The target was a YlxR domain-containing protein from Bacillota: MKVRKMPLRKCIGCMESKPKKELIRIVRSKDGEMKLDVTGKSAGRGAYICNDMDCFKKMHKKKGLNKAFQQEVDEAIYKQLQEELIKNGE

The starting binder was an antibody Fv, with heavy (HC) and light (LC) chains each numbered sequentially: VH: EVQLVESGGGLVQPGRSLTLSCGASGFTFSNYYMHWVRQAPGKGLEWVSGINPSSRLTGYADSVKGRFIISRDNAKNSLYLHMRSLTAEDTALYYCAKDPLKGSRSESGIKYWGQGTLVTVSS VL: QSVLTQPPSVSAAPGQKVAISCSGSTSDIGYLSVSWYQQFPGTAPKLLLYDNKKRPSGIPDRFSGSKSGTSATLGITGLQTGDEAVYFCSTFDFVDVVGLFGGGTKLTVL

Predicted starting complex, target first:
């Protein structure tokens, strides 16, 4: 009997590896917009973060989205994603 | 056209409480951080408090922390500041302000601040 | 105690240009967007610039902004007597919900 390991991803806030299902995916769409991908099915490049405001704060201070997506990311996008993360925790 | 109208200011004795209100129109109120900013007579601007769209995040200047409570009602497009334990140092014109980041439509040279409501704390 | 530092006053003749500085710490400016406000006596402050350099509609392009490191600058060219006002810089940390204003700079157009 074979036991399959859960896929792991690194949180771009705390930098810890966790099961993918414990993380929230951030996706960049074709038009360059970024959003939370709660289904995990959205097309595009993704990065992962804990559903945790402390991890968002750590990521924001080190410009974690800029690094993950290899581009400059406006402050307004960080603010938008923070609000989406807050709504997701409801 | 963005409009912010403050009300509820007045003359109060030290130690009393007062609630300020701000009615908003001309923008999608529920999309923005909102702020209270005050200006004592002849002085500069002091950020007092802020609140995010969902009311889950709030912040306060050290000078008012523990005494003031910010809140909002997105269904009524209204922002509030409940002020307790007032002192003479709280005497100021209080402005309601919309955060400038994130607009749903074209920006114009419109006012992002109200006209202010005067709070005077004096015995 | 967080502080945004501005010169208390600047002056120049009509038609000239000025720069108004705003400085602070890495946490007060370096990581944050800077906004600039204009205030005439007896009136509410008016937004001139946000996100370091973006102009709202209706603000002429002779108002400009920049940020480098822990310093931000409001530039005004083609000075007019109607530009006499107090100019404030401001930052807002939306994660910690903390706002700051500089002390203001009085511009005199001579």
């Amino acid at each position: 009997m074979k036991v399959r390991k859960m896929p792991l991803r690194k949180c771009i806030g705390c930098m810890e590896s966790k099961p993918k299902k414990e993380l929230i995916r951030i996706v960049r769409s074709k038009d360059g917009e970024m959003k939370l991908d709660v289904t995990g099915k959205s097309a595009g490049r993704g990065a992962y973060i804990c559903n945790d405001m402390d991890c968002f704060k750590k990521m924001h201070k080190k410009k974690g989205l800029n690094k993950a997506f290899q581009q400059e990311v406006d402050e307004a996008i960080y603010k938008q994603l923070q609000e989406e993360l807050i709504k997701n925790g409801e | 056209e963005v409009q912010l109208v403050e009300s509820g200011g007045g003359l109060v004795q030290p130690g009393r409480s007062l609630t300020l209100s701000c009615g908003a129109s001309g923008f999608t109120f529920s999309n923005y951080y909102m702020h209270w900013v005050r200006q004592a007579p002849g002085k500069g601007l002091e950020w007092v408090s802020g609140i995010n769209p969902s009311s889950r995040l709030t912040g306060y200047a050290d000078s008012v922390k523990g005494r003031f409570i910010i809140s909002r009602d997105n269904a009524k497009n209204s922002l509030y500041l409940h002020m307790r334990s007032l002192t003479a140092e709280d005497t100021a014109l209080y402005y309601c302000a919309k955060d400038p980041l994130k607009g749903s439509r074209s920006e114009s040279g419109i006012k992002y601040w109200g006209q202010g409501t005067l709070v005077t704390v004096s015995s | 105690q967080s502080v945004l530092t501005q010169p208390p006053s600047v002056s120049a003749a009509p038609g000239q240009k000025v720069a108004i500085s705003c400085s602070g710490s890495t946490s007060d400016i370096g990581y944050l967007s800077v906004s600039w406000y204009q205030q005439f006596p007896g009136t509410a402050p008016k937004l001139l610039l946000y996100d370091n350099k973006k102009r709202p509609s209706g603000i002429p392009d002779r108002f400009s902004g920049s940020k480098s490191g822990t310093s931000a600058t409001l530039g005004i060219t083609g000075l007019q007597t109607g530009d006499e006002a107090v100019y404030f810089c401001s930052t807002f940390d939306f994660v910690d919900v903390v706002g700051l204003f500089g002390g203001g700079t009085k511009l005199t157009v001579l």

The site was largely helical. HC faced target Lys79, Gln82, Glu83, Ile86 and the loop residue Glu90, while LC faced Lys57, His60, Tyr78, Lys79 and Gln82. Below, residues without a chain label belong to the target. All structures and outcomes were model-based predictions, untested by experiment. The best design so far, initially the starting Fv, served as the reference for each candidate.

With LC S33R/D51A, the binder was predicted to hold the target far less firmly. Both original side chains had only grazed Glu75. The candidate could not be placed reliably on the target, and those marginal contacts did not explain the loss.

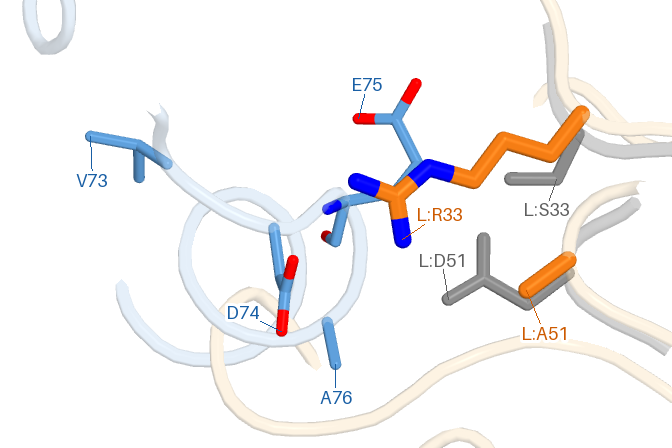
LC S33R/D51A overlaid on the reference pose near Asp74 and Glu75, with old side chains gray, new ones orange and target residues blue. In every panel, a dashed line is a polar contact in that particular model; the text follows the consensus of the predictions, so the two can differ.

After HC N52Y/S54K/R56Q and LC F94G, computed affinity fell steeply, and no dependable pose emerged. HC Asn52 had hydrogen-bonded to Glu83, HC Arg56 had paired with Glu90, and LC Phe94 had rested against His60, Tyr78, Lys79 and Gln82. Several interactions were at stake, so no single replacement could be blamed.

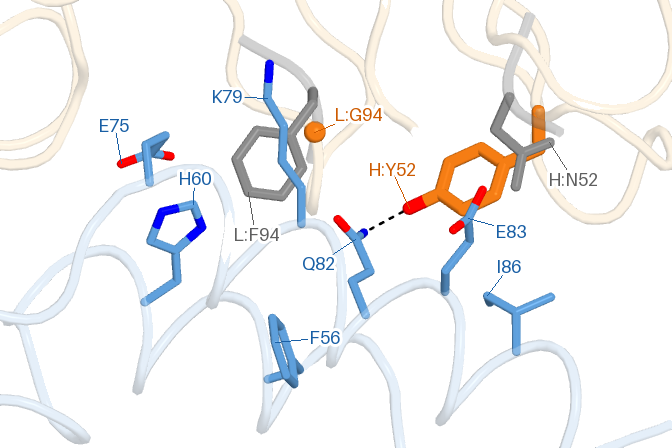
LC F94G and HC N52Y with His60, Lys79, Gln82 and Glu83.

The complex bearing HC P53L/L57R and LC V95Y/D96E was predicted to be tighter, and this candidate became the reference. LC Val95 had reached only Lys57, whereas LC Tyr95 also lay against Met53, Phe56, His60 and Gln82 and hydrogen-bonded to His60. HC Leu53 kept the contact with Glu83, LC Glu96 kept the salt bridge to Lys57, and HC Arg57 sat more loosely against Ile86. LC Asp93 also gained a bridge to Lys57. The tyrosine's broad coverage was a plausible cause, though it was never isolated.

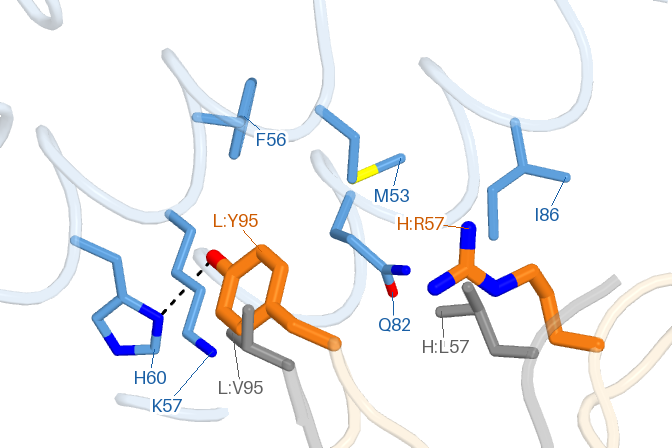
LC V95Y and HC L57R with Met53, Phe56, Lys57, His60, Gln82 and Ile86.

Against the new reference, HC L101V with LC Y31V/F94Y/E96Q lost heavily on predicted binding, leaving the pose uncertain. HC Leu101 had packed against Glu75 and Lys79, and LC Tyr31 against Lys61. The replacements shrank both, added a hydroxyl to the closely surrounded LC Phe94 ring, and removed the LC Glu96 charge that paired with Lys57. Any of these could have contributed.

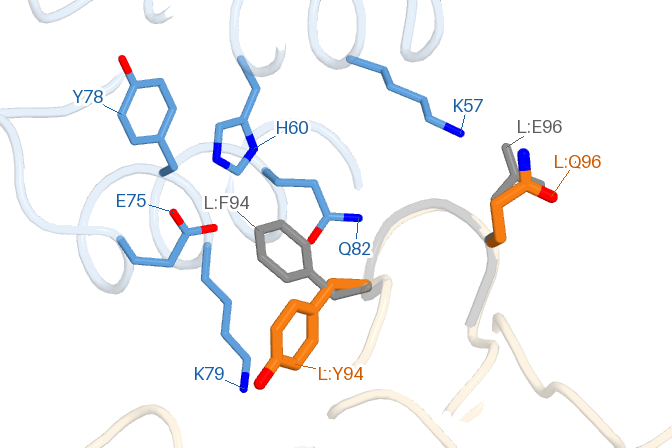
LC F94Y/E96Q overlaid on the reference pose with Lys57, His60, Tyr78, Lys79 and Gln82.

HC L53K/L101I with LC S33D/K54E was a large predicted regression, with no trustworthy pose. LC Lys54 had formed a salt bridge with Asp74, so the two new LC acids may have been repelled by Asp74 and Glu75. The HC replacements also altered side chains that had packed against Glu83 and Lys79.

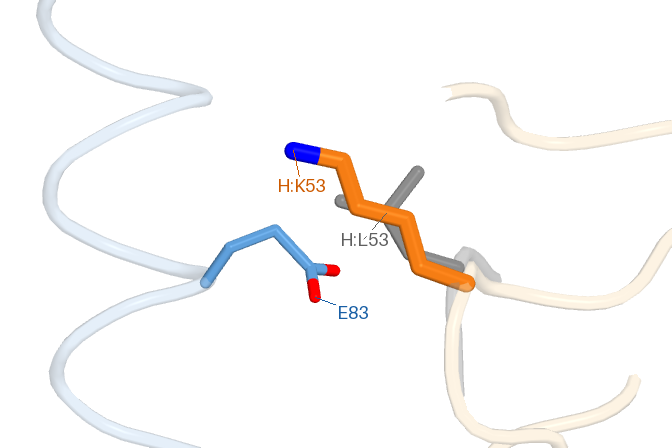
HC L53K overlaid on the reference pose beside Glu83.

With HC N52G alone, the modelled hold on the target was far weaker and the pose unresolved. Glycine removed the amide that had hydrogen-bonded to Glu83 and probably loosened the loop, suggesting that this small polar side chain was an anchor.

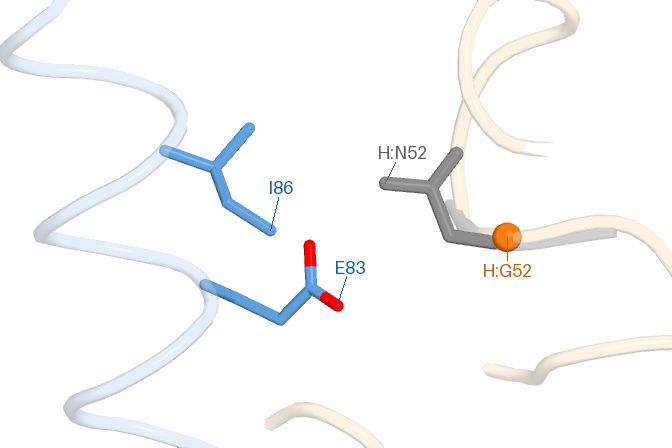
HC N52G with Glu83 and Ile86.

After HC L101F, the binder showed a large loss in predicted affinity and had no reliable placement. HC Leu101 had fitted against Glu75 and Lys79 while its backbone hydrogen-bonded to Lys79. Phenylalanine is also hydrophobic, so the requirement seemed to be one of size and shape.

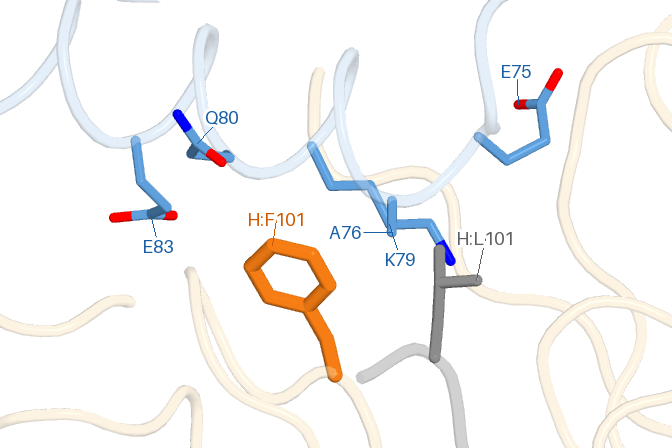
HC L101F with Glu75, Ala76 and Lys79.

The complex bearing HC Y33Q was computed to be far looser, its geometry uncertain. HC Tyr33 had packed against Lys79 and Glu83 and hydrogen-bonded to Gln82 and Glu83. Glutamine can form hydrogen bonds, but presumably lacked the ring's reach and flat packing surface.

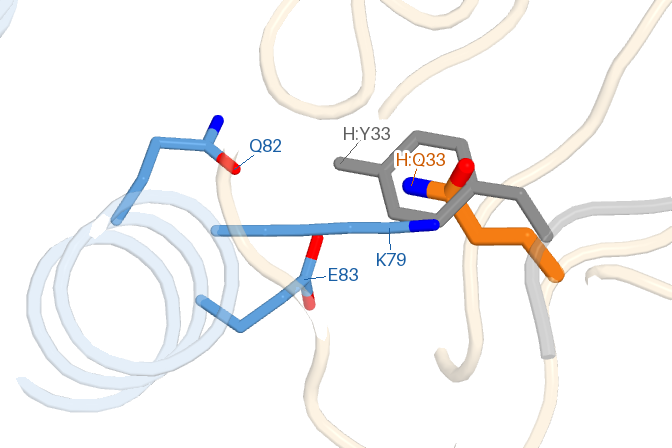
HC Y33Q overlaid on the reference pose with Lys79, Gln82 and Glu83.

Against the reference, LC S33K lost by a wide predicted margin and gave no credible pose. LC Ser33 had only brushed Glu75, whose charge might have suited lysine. Since candidates carrying arginine or aspartate here had also fared poorly, limited room was a likelier explanation than charge, although only lysine was tried alone.

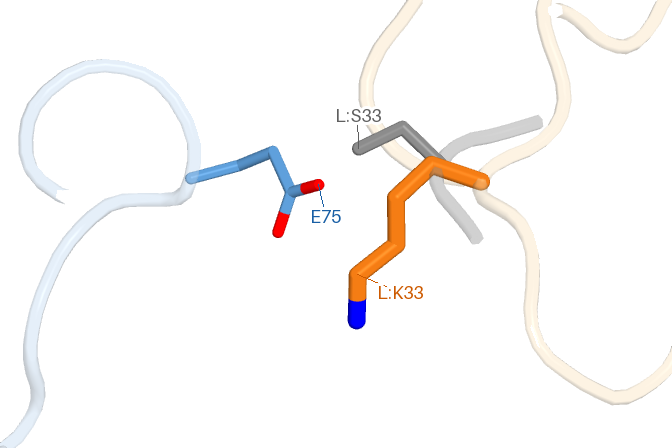
LC S33K beside Glu75.

HC K102E with LC G99S was a predicted improvement and was carried forward. HC Lys102 had made no lasting contact, and HC Glu102 only skimmed Ala76 and Lys79. LC position 99 stayed clear of the target, while HC Asp99 lost its salt bridge to Lys79. Removing a positive charge near Lys79 may have helped, but the contacts did not establish a cause.

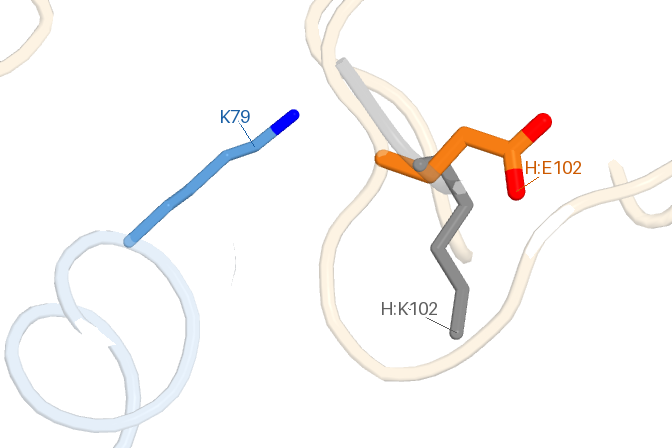
HC K102E beside Lys79.

With LC D51Y, the binder was predicted to hold the target less firmly. Tyrosine kept the packing against Glu75 and removed a like-charge approach to Asp74. LC Tyr31 gained contact with Lys57, but HC Leu101 lost contact with Ala76. The bulkier residue may have shifted neighbouring loops enough to outweigh the relief of repulsion.

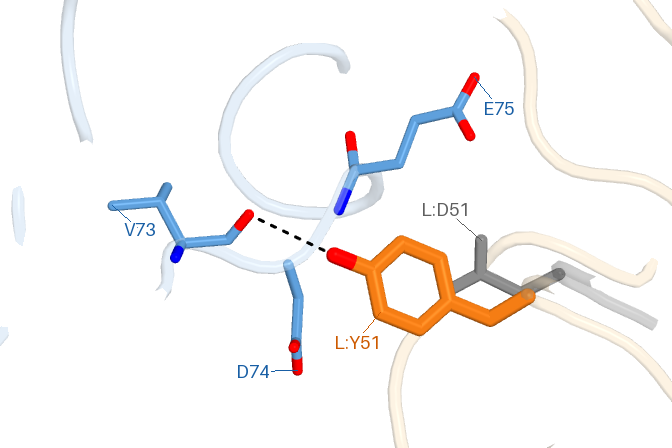
LC D51Y with Val73, Asp74 and Glu75.

After HC L101G/G103L and LC Y31D/K54Q, expected affinity dropped sharply and the pose was undetermined. The replacements removed the leucine lying against Glu75, Ala76 and Lys79, the ring against Lys61, and the charge paired with Asp74. They also added bulk near Gln80. Their effects could not be separated.

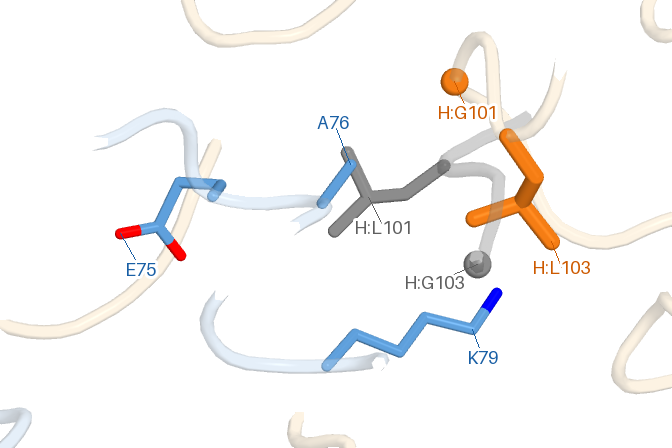
HC L101G/G103L overlaid on the reference pose with Glu75, Ala76 and Lys79.

The complex bearing LC F94L was predicted to be much looser, with no settled arrangement. Leucine preserved hydrophobicity but probably could not fill the space among His60, Tyr78, Lys79 and Gln82 as the flat ring had. With the earlier glycine and tyrosine candidates, this suggested a close fit specific to phenylalanine.

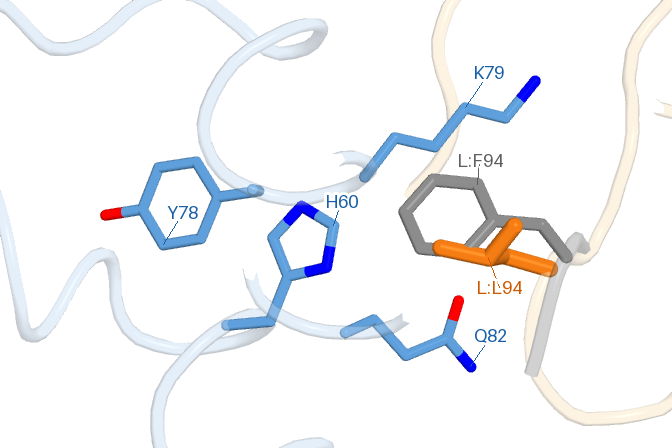
LC F94L with His60, Tyr78, Lys79 and Gln82.

Against the reference, HC R56S/G103N won on predicted binding and took its place. HC Ser56 gave up the salt bridge to Glu90 and most contact with Ile86, and LC Asp93 lost its bridge to Lys57. However, HC Asn103 hydrogen-bonded to Gln80, which glycine had merely grazed, and HC Asp99 regained its bridge to Lys79. Polar contacts on the helix apparently outweighed those given up, although neither replacement was tried alone.

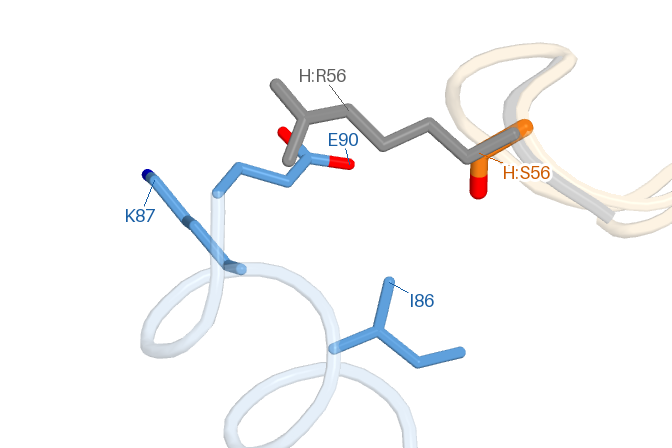
HC R56S with Ile86, Lys87 and Glu90.

HC D99E with LC F94L was a severe predicted regression, lacking a reliable pose. HC Asp99 had paired with Lys79, and glutamate kept that charge on a longer side chain. Because the LC replacement had already caused a large predicted loss alone, the result said little about glutamate.

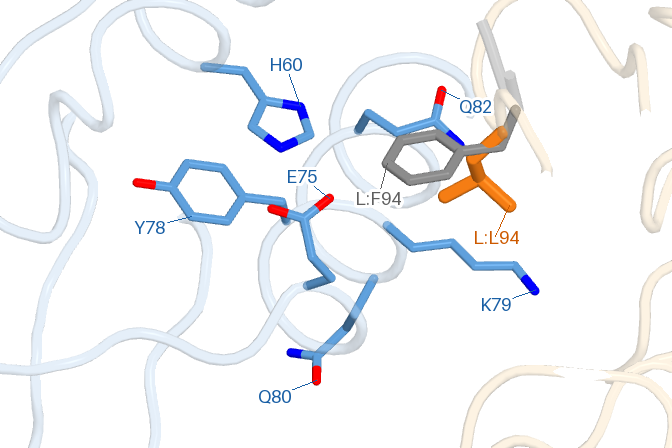
LC F94L overlaid on the reference pose with His60, Tyr78, Lys79 and Gln82.

With HC L53D/E102L, the modelled hold on the target was far weaker. HC Asp53 put a negative charge beside Glu83, where leucine had packed, and the neighbouring HC Asn52 lost its hydrogen bond to Glu83. HC Leu102 only skimmed Ala76 and Lys79, and LC Asp93 regained its bridge to Lys57. Repulsion at Glu83 was the most plausible cause.

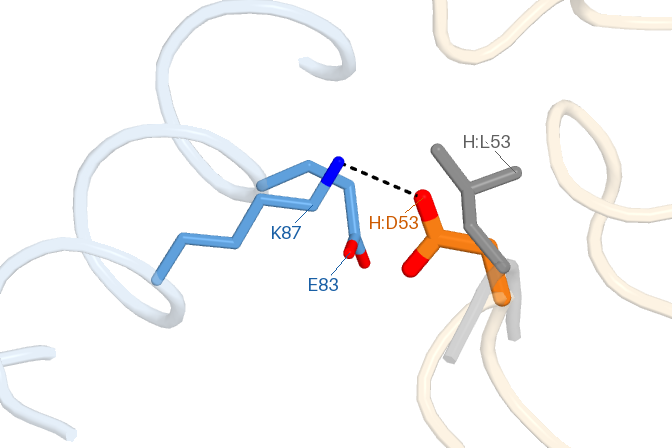
HC L53D with Glu83 and Lys87.

After HC I110S, the binder showed a gain in predicted affinity, and the replacement was retained. Neither side chain made steady contact with the target, so the contacts offered no explanation. An indirect effect on the CDR-H3 loop was possible.

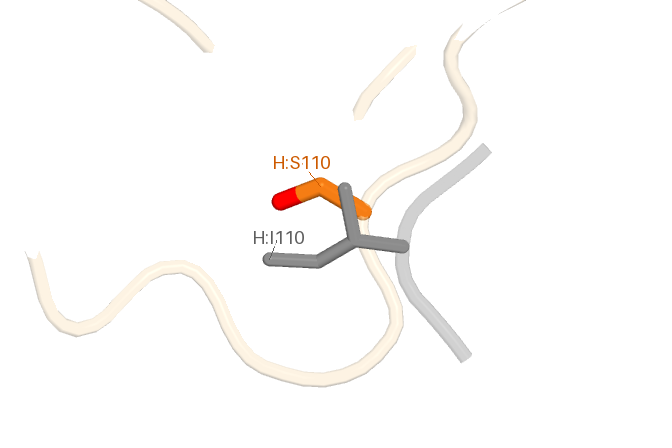
HC I110S, with no target residue close enough to be drawn.

The complex bearing HC S54Q/E102D was predicted to be about as tight as the reference, which was kept. HC Asp102 gained packing and a salt bridge with Lys79, but the hydrogen bonds from the HC Leu101 backbone to Lys79 and from HC Asn103 to Gln80 disappeared. HC Gln54 lost a marginal contact with Glu90. Gains and losses appeared to cancel.

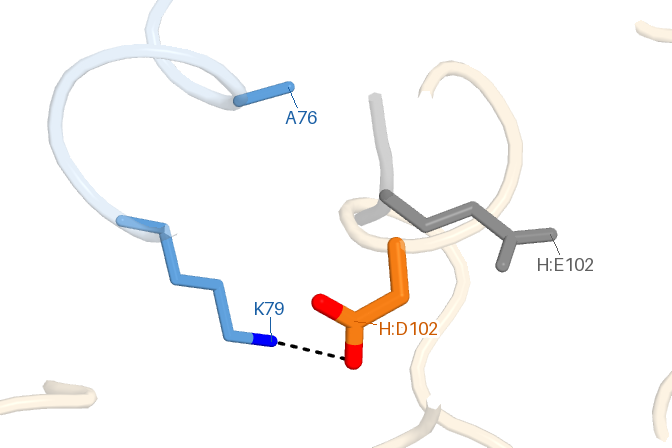
HC E102D with Ala76 and Lys79.

The best design carried HC P53L/R56S/L57R/K102E/G103N/I110S and LC V95Y/D96E/G99S, and was predicted to bind far better than the starting Fv, with a confidently modelled interface: VH: EVQLVESGGGLVQPGRSLTLSCGASGFTFSNYYMHWVRQAPGKGLEWVSGINLSSSRTGYADSVKGRFIISRDNAKNSLYLHMRSLTAEDTALYYCAKDPLENSRSESGSKYWGQGTLVTVSS VL: QSVLTQPPSVSAAPGQKVAISCSGSTSDIGYLSVSWYQQFPGTAPKLLLYDNKKRPSGIPDRFSGSKSGTSATLGITGLQTGDEAVYFCSTFDFYEVVSLFGGGTKLTVL

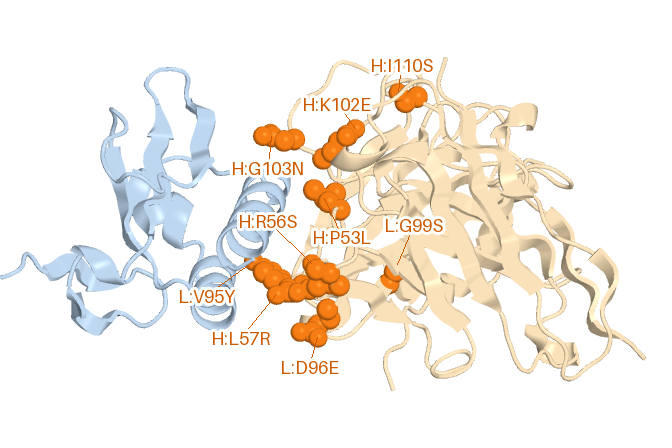
The final complex, with the target pale blue, the binder pale orange and side chains that differ from the start as orange spheres.

Overall, the predictions favored a binder fitted closely around Lys79, Gln82 and Glu83. Single replacements supported a hydrogen-bonding aromatic at HC Tyr33, a small amide at HC Asn52, leucine at HC 101, a plain aromatic ring at LC Phe94 and a small residue at LC Ser33. Less directly, the results favored LC Tyr95 across Met53, Phe56 and His60, HC Asn103 at Gln80, and an uncharged HC 53 against Glu83. Complementary charges completed the interface, with HC Asp99 at Lys79, LC Glu96 at Lys57 and LC Lys54 at Asp74, whereas the bridge to Glu90 appeared dispensable.

The predictions disfavored even conservative changes to HC Leu101 and LC Phe94, added bulk at LC 33 or 51, and an acid beside Glu83. They also gave no advantage to a new salt bridge that came at the cost of existing hydrogen bonds.